Student: The target is a thioredoxin-like fold domain-containing protein from Streptomyces: MTPANTTGDEGTTLYYGDLSAPHVLQVFLEMRDRASARMAKALLDTIQKGADDGKYAVKFHFAGTMDDTVGGNGDQKALGALAAASDEGQKQFIAYLGALFDHQPFPPAEDKFSQGSVLLSVAGDVDGLRSDGFDRKISDDTYLTWAGESISTFETFGLPGTPAVWFDQENIPVTTVEGEVDTDPQKFLAAIRTS

The starting nanobody is: EVQLVESGGGLVQAGGSLRLFCAASGFTIRYYDMAWLRQAPGKRREWVALIDQDGETYYADSVKDRFTISRDNAKNTVSLQMNSLKPEDTAIYFCARLSSGGKGLWGQGTQVTVSS

Backbone model:
């Protein structure tokens, strides 16, 4: 079962914006990764605005490495919940992504994103997202298998880590050489400007 | 080359203590959450302790109040003080960098064996 607003082979890639836009921004994240949450806090609004202005479409790719490293399935469960939000609309999807990162559980071993009740509680922060239909998809794990397939697609990119951003297949540095997340939106905008 | 190397394991009597060390090279630990994991024979790898980049510490319930994780950013090391050891603590202990989006980073591990 494939959620709305997907692209790529097998429909495993969630997107935001209009795929006919002149550019593509590829954003690589992991829901249980603190560095991904820091990048989203700093840059997700800026990324969304560029897509809303028609400058690019955004493809979102999600890893599941923390599920393997520390156990649990919170990466996969959160991605399945994002898929359910995408069925409600792209605006709901991206708002829920931001809200999930704002409430990212810590330490990672607590794995609270594995709990449907936590996913639903966070969804309450997004206007109009909760409904009997949305809630049932969370409770029934409707997109859990799809999320596993999407994580497998992420692995085909061979990235050394998250977060990462590609603009038209060029890497845009979002971390320093020391590994710190570079949170400056103006530096990000300068890197993706086209003449 | 990025790597983590664990040391300090060995054989110890129940009730005893050991201190494990983890040396990082090829990156600085300052910007990462670091953890100790363990894997006992026939069991899944499990989380033991975590220290975040700000120095806050977290522990699995099974080791709480017996184990202490610490970091030394200047020496690029992480350590685990293990007190009141039990036979159930017998495992290979791995130091891990908690970053994601690819393969996890942990070392080859150091064996801890607790005899009764």
């Amino acid at each position: 079962m494939t959620p709305a607003n997907t692209t790529g082979d097998e429909g495993t890639t969630l997107y935001y914006g209009d795929l006919s836009a002149p550019h593509v921004l590829q954003v690589f994240l992991e829901m249980r990764d603190r560095a991904s949450a820091r990048m989203a806090k700093a840059l997700l609004d800026t990324i969304q605005k560029g897509a809303d202005d028609g400058k690019y479409a955004v493809k979102f790719h999600f890893a599941g490495t923390m599920d393997d490293t520390v156990g649990g399935n919170g990466d996969q469960k959160a991605l399945g919940a994002l898929a359910a939000a995408s069925d409600e609309g792209q605006k709901q999807f991206i708002a829920y992504l931001g809200a999930l990162f704002d409430h990212q559980p810590f330490p990672p071993a607590e794995d609270k994103f594995s709990q449907g009740s936590v996913l639903l509680s966070v969804a309450g922060d997004v206007d109009g997202l909760r409904s009997d239909g949305f809630d049932r998809k969370i409770s029934d794990d409707t997109y859990l298998t799809w999320a596993g397939e999407s994580i497998s697609t992420f692995e085909t990119f061979g990235l050394p880590g998250t977060p990462a951003v590609w603009f038209d297949q060029e890497n845009i540095p979002v971390t320093t050489v020391e590994g710190e997340v570079d949170t400056d939106p103006q530096k990000f905008l300068a890197a993706i400007r086209t003449s | 080359e990025v790597q983590l190397v664990e040391s300090g394991g060995g054989l110890v009597q129940a009730g005893g203590s050991l201190r494990l060390f983890c040396a990082a090279s090829g990156f600085t630990i300052r910007y990462y959450d670091m953890a100790w994991l363990r894997q006992a024979p026939g069991k899944r790898r499990e989380w033991v302790a975590l220290i975040d980049q700000d120095g806050e510490t977290y522990y699995a319930d099974s080791v709480k109040d017996r184990f202490t994780i610490s970091r030394d950013n200047a020496k690029n090391t992480v350590s685990l003080q293990m007190n009141s050891l039990k036979p159930e603590d017998t495992a290979i202990y791995f130091c891990a960098r908690l970053s994601s989006g690819g393969k996890g980073l942990w070392g080859q591990g150091t064996q801890v064996t607790v005899s009764s």

Tutor: All structures and binding effects here are computed rather than measured, and may be mistaken.

Student: Numbering each chain sequentially, is it correct to say that G101V outperforms the starting design?

Tutor: Correct, it is predicted to bind better and becomes the template. In CDR3, Gly101 makes backbone hydrogen bonds to target Glu30 and Thr65. Valine instead bonds to the Pro160 backbone and nestles against target Phe154, Leu159, Pro160 and Gly161, probably burying a hydrophobic patch that glycine cannot cover.

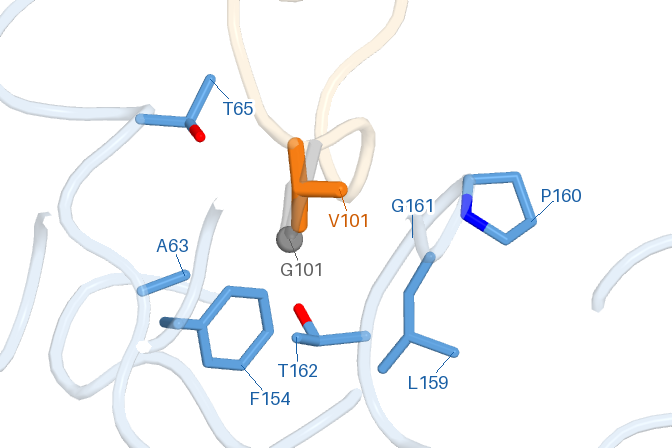
G101V near target Phe154, Leu159 and Pro160, with the old residue gray, the new one orange and the target blue. In every panel, a dashed line is a polar contact in that particular model; the text follows the consensus of the predictions, so the two can differ.

Student: What affinity change is expected for G104P?

Tutor: A large decrease. This CDR3 glycine grazes target Thr65, whereas proline meets Thr69 and the binder shifts. The rigid ring may distort the loop's base.

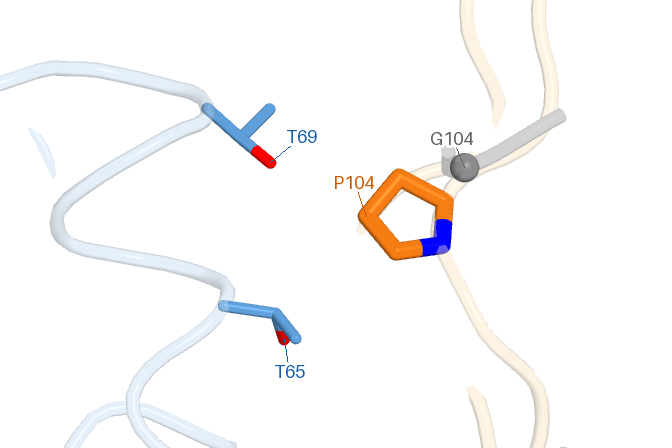
G104P near target Thr65 and Thr69, with the old binder laid onto the new pose.

Student: Does binding get worse or better with L98Q?

Tutor: Much worse, the prediction says. Leu98 in CDR3 rests against target Met66, and with glutamine no reliable pose emerges. A polar amide probably suits that greasy surface poorly.

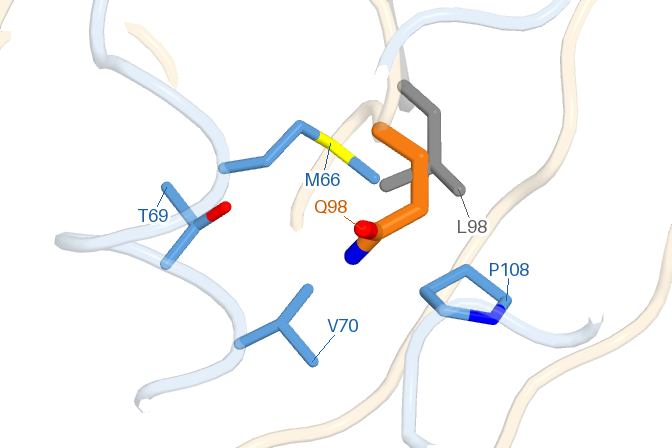
L98Q near target Met66, Thr69 and Val70.

Student: How does D52N alter the interaction?

Tutor: The modelled interaction is diminished. Asparagine keeps this CDR2 position's contact with target Phe106 but lacks aspartate's charge. The salt bridge to target Arg34 disappears, a likely cause of the decline.

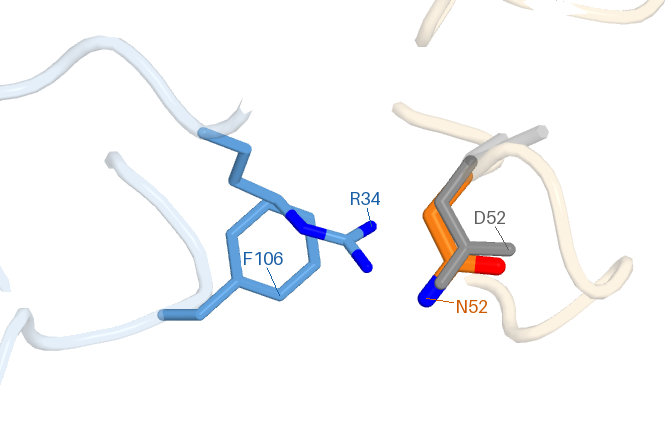
D52N beside target Arg34 and Phe106.

Student: If we introduce Y32T+D33E, should we expect improvement?

Tutor: No, expect a steep decline. In CDR1, threonine gives up Tyr32's contact with target Gly179, while Glu33 keeps the salt bridge to target Arg34 and reaches Phe106. CDR3 also loses backbone hydrogen bonds to target Pro160 and Thr162. Either substitution could be responsible.

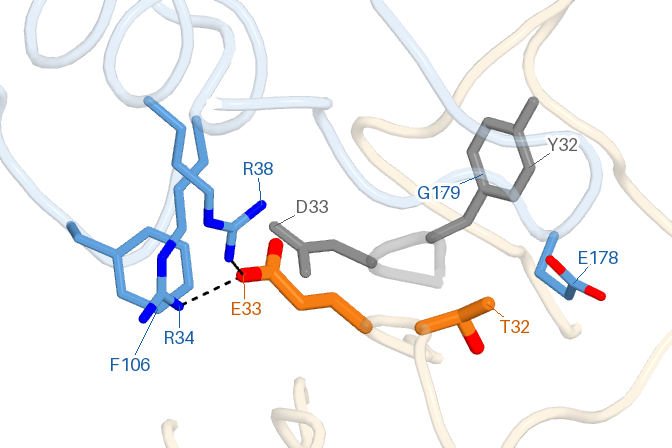
Y32T+D33E with target Arg34, Phe106 and Gly179.

Student: Is L50S worth it?

Tutor: Probably not; binding is predicted to fall. Leu50 in CDR2 lies against target Phe106 and Pro108, whereas serine only brushes Pro107. New hydrogen bonds from binder Ser100 apparently cannot make up for the lost nonpolar packing.

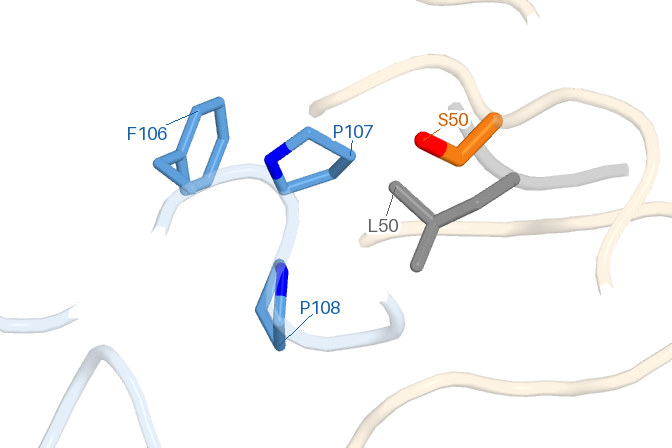
L50S beside target Phe106, Pro107 and Pro108.

Student: Is it correct that S99P outperforms the template?

Tutor: Correct, predicted binding improves, and this becomes the template. Ser99 in CDR3 hydrogen-bonds to target Asp33 and Thr162; proline instead sits against target Asp33 and Met66. Some neighbouring backbone bonds go, but binder Tyr31 and Arg97 gain hydrogen bonds to target Glu180 and Pro160, respectively. Proline may hold the loop in a favorable shape.

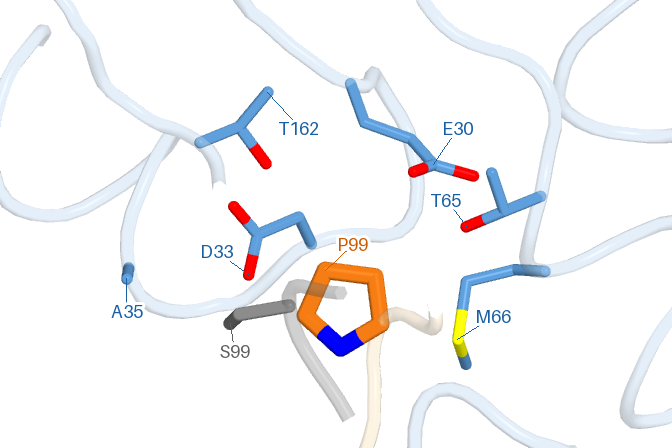
S99P near target Asp33, Met66 and Thr162.

Student: What is the expected affinity change for T57G+K103R?

Tutor: An increase, so both substitutions join the template. Neither position, 57 in CDR2 or 103 in CDR3, touches the target consistently before or after, and binder Asp52 even loses its salt bridge to target Arg34. The contacts do not explain this gain.

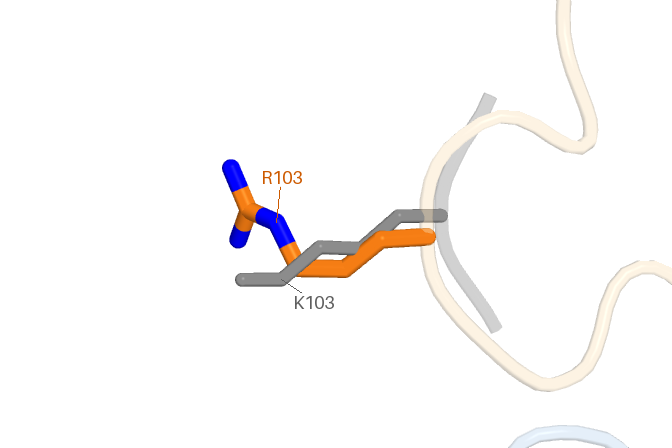
K103R, with no target residue close enough to be drawn.

Student: Is binding worse or better with L50F?

Tutor: Worse, by prediction. Leucine here touches target Pro108, and phenylalanine adds Phe106 and Pro107. However, the binder moves and its Tyr31 lets go of target Gly179 and Glu180. With serine also unfavorable, the site seems to suit a medium-sized hydrophobic residue.

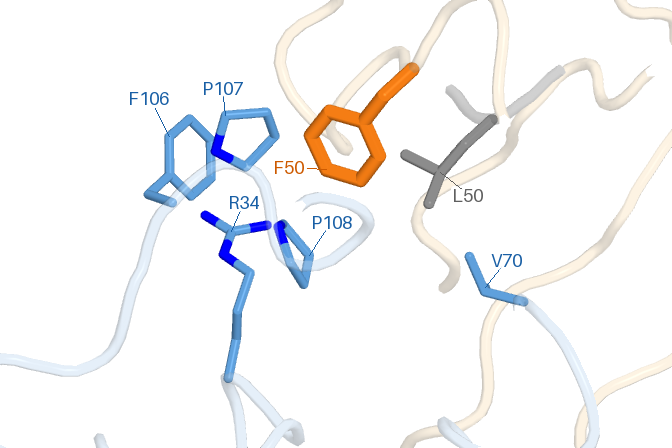
L50F beside target Phe106, Pro107 and Pro108.

Student: State how P99S alters the interaction.

Tutor: It is predicted to be greatly diminished. Serine regains its hydrogen bond to target Asp33 but loses proline's packing there and on Met66. Binder Tyr31 also loses its bond to target Glu180, consistent with proline organizing the wider interface.

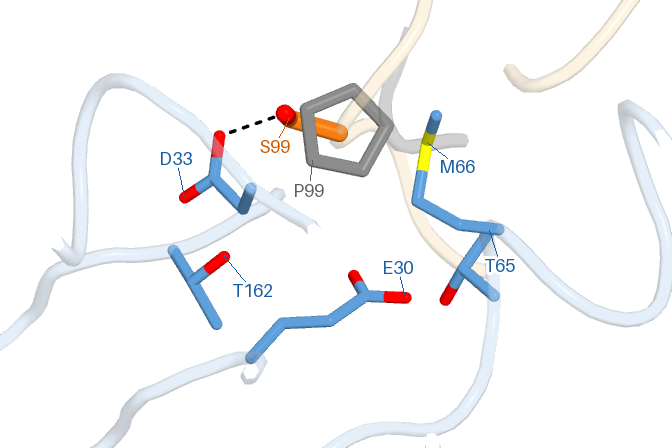
P99S near target Asp33, Thr65 and Met66.

Student: Should we expect Y31F+L98F to improve the binder?

Tutor: No, expect a large decline. Phe31 still lies along target Glu178 to Glu180 but has no hydroxyl to bond with Glu180. Phe98 keeps leucine's contacts with target Met66 and Val70 but loses Thr69. This trial cannot separate the two effects.

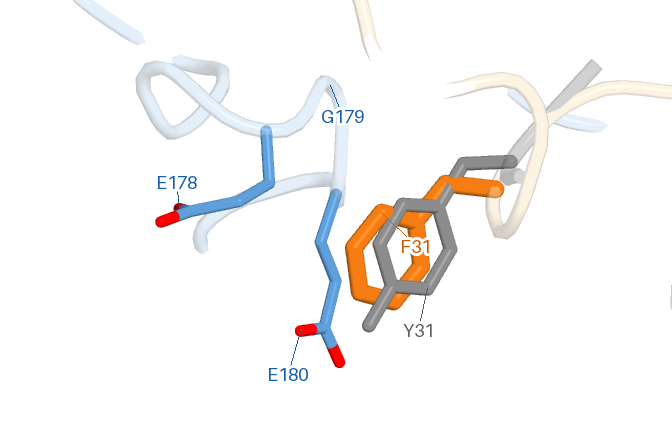
Y31F beside target Glu178, Gly179 and Glu180.

Student: What about Y58M, is it worthwhile?

Tutor: Probably not; predicted binding falls sharply. Tyr58 in CDR2 covers target Phe106 and Pro107, while methionine holds only Pro107. A flexible chain seems a poor replacement for a flat aromatic face against those rings.

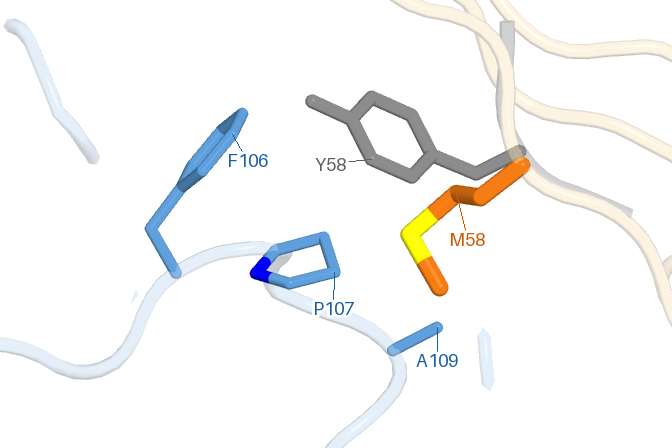
Y58M near target Phe106, Pro107 and Ala109.

Student: Would it be correct to say P99V beats the template?

Tutor: No, it is predicted to underperform badly. Valine only skims target Asp33 and Met66, where proline fits closely. The binder shifts, and its Tyr31 loses target Gly179 and Glu180. Proline's shape therefore seems to matter beyond its nonpolar character.

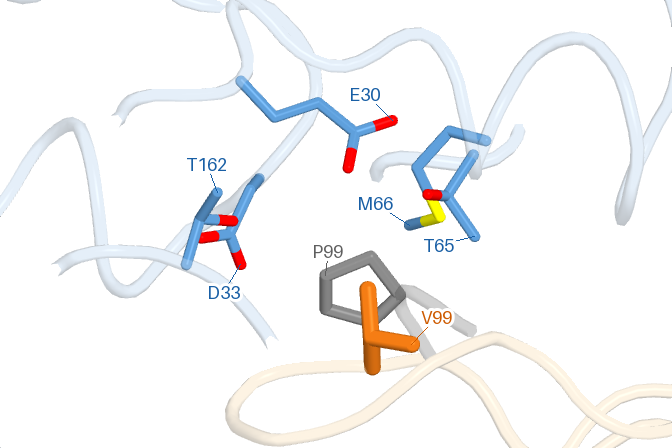
P99V among target Glu30, Asp33, Thr65 and Met66.

Student: What change in affinity is expected from D52E+L98S?

Tutor: A large decrease. In the template, Asp52 touches target Phe106, and Leu98 covers target Met66, Thr69 and Val70. The variant cannot be placed with confidence. Losing leucine is a plausible cause, given L98Q, but the longer glutamate may contribute.

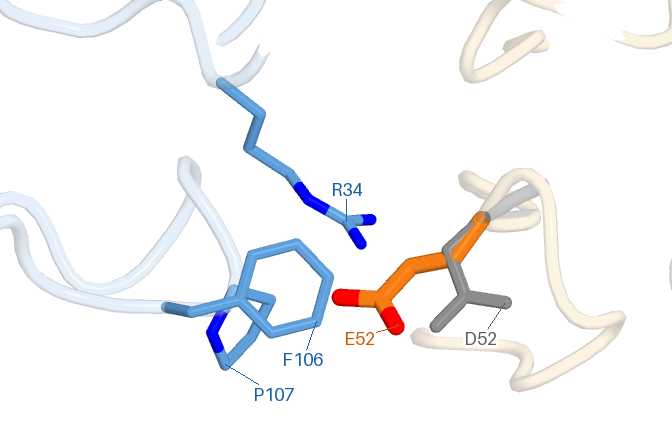
D52E near target Arg34 and Phe106, with the variant laid onto the earlier design's pose.

Student: Does T28S+Y32F make binding worse or better?

Tutor: Worse is the expectation. In CDR1, Ser28 contacts target Glu178 more fully than threonine does, and Phe32 keeps tyrosine's contact with target Gly179. Binder Tyr31 loses its hydrogen bond to target Glu180, which may be the cost, though neither substitution can be singled out.

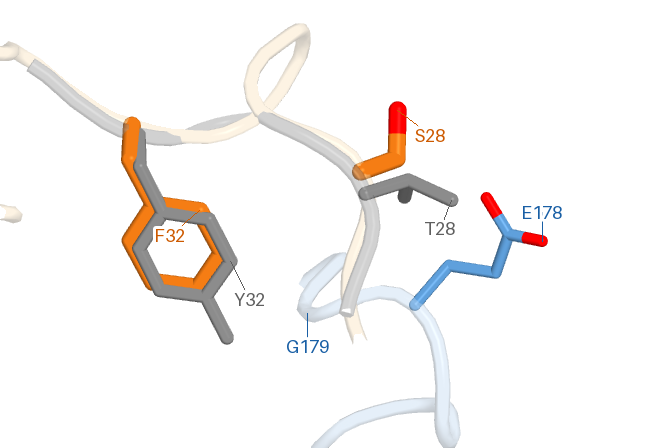
T28S+Y32F beside target Glu178 and Gly179.

Student: How does S100A affect the interaction?

Tutor: It leaves the predicted interaction about the same, so the template keeps serine. Both residues hydrogen-bond to target Thr65 through the CDR3 backbone, which suggests the hydroxyl is dispensable.

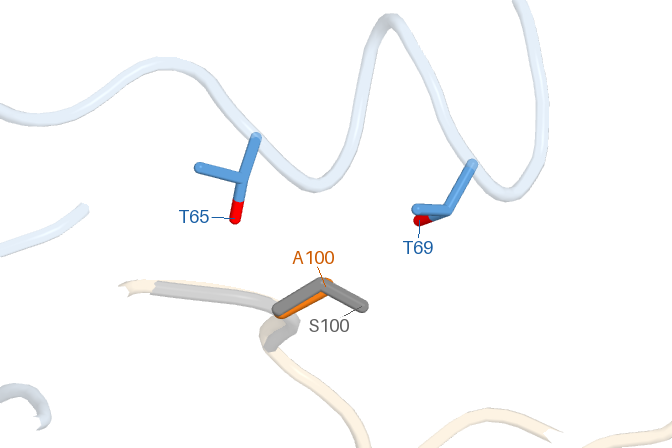
S100A near target Thr65 and Thr69.

Student: If we introduce D33N, should the binder improve?

Tutor: No, expect a severe decline. Binder Asp33 forms the template's remaining salt bridge with target Arg34, and the neutral variant has no dependable pose. Since asparagine is similar in size, charge is probably what matters.

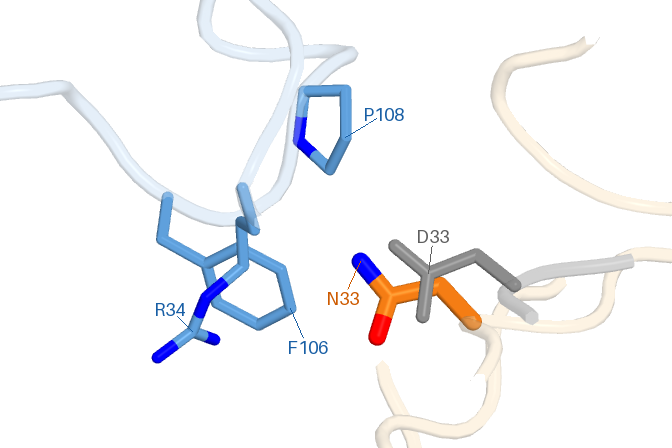
D33N near target Arg34, Phe106 and Pro108.

Student: Is T28S+S100G worth making?

Tutor: Probably not; a drop in binding is predicted. Ser28 loses threonine's faint touch on target Glu178, and Gly100 moves its backbone bond from target Thr65 to Thr162. The binder repositions, losing CDR1 contacts with target Gly179 and Glu180. Glycine may loosen CDR3, but its effect is not isolated.

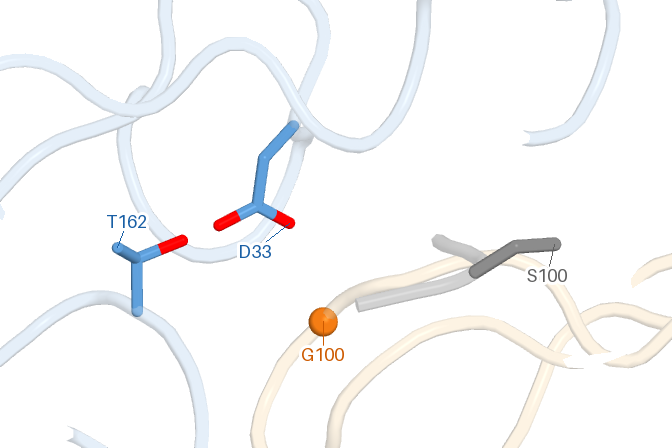
S100G near target Asp33 and Thr162, with the old binder laid onto the new pose.

Student: Which design is best overall?

Tutor: The one carrying T57G+S99P+G101V+K103R, which is predicted to bind far better than the start: EVQLVESGGGLVQAGGSLRLFCAASGFTIRYYDMAWLRQAPGKRREWVALIDQDGEGYYADSVKDRFTISRDNAKNTVSLQMNSLKPEDTAIYFCARLPSVGRGLWGQGTQVTVSS

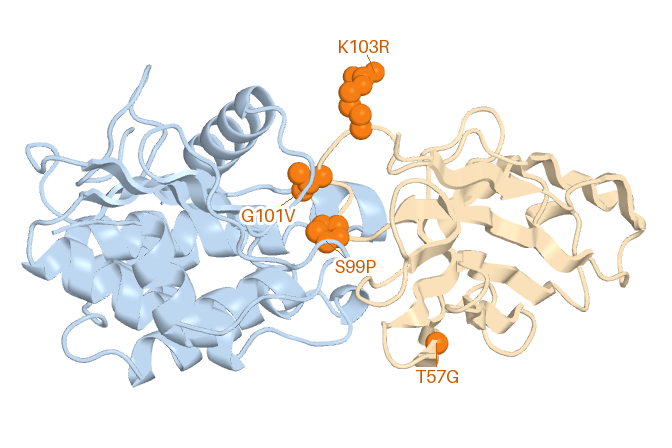
The final complex, with the target pale blue, the binder pale orange and side chains that differ from the start as orange spheres.

Student: What does this target want from a binder?

Tutor: The predictions favor a closely fitting, nonpolar CDR3: Leu98 against target Met66, Thr69 and Val70, Pro99 against target Asp33 and Met66, and Val101 against target Phe154 and Leu159. Position 100 works through its backbone and accepts serine or alanine.

In CDR1, they favor a negatively charged Asp33 facing target Arg34, and Tyr31 and Tyr32 along the target's Glu178 to Glu180 loop, where several weaker variants lose Tyr31's hydrogen bond. In CDR2, a medium-sized Leu50 and an aromatic Tyr58 suit target Phe106 to Pro108. Aspartate is preferred to asparagine at 52, although its salt bridge is absent from the final design. Binder Gly57 and Arg103 are favored as a pair, for unclear reasons.

The predictions argue against neutralizing binder Asp33, making position 98 polar, replacing Pro99 or Tyr58, shrinking or enlarging Leu50, and putting proline at 104.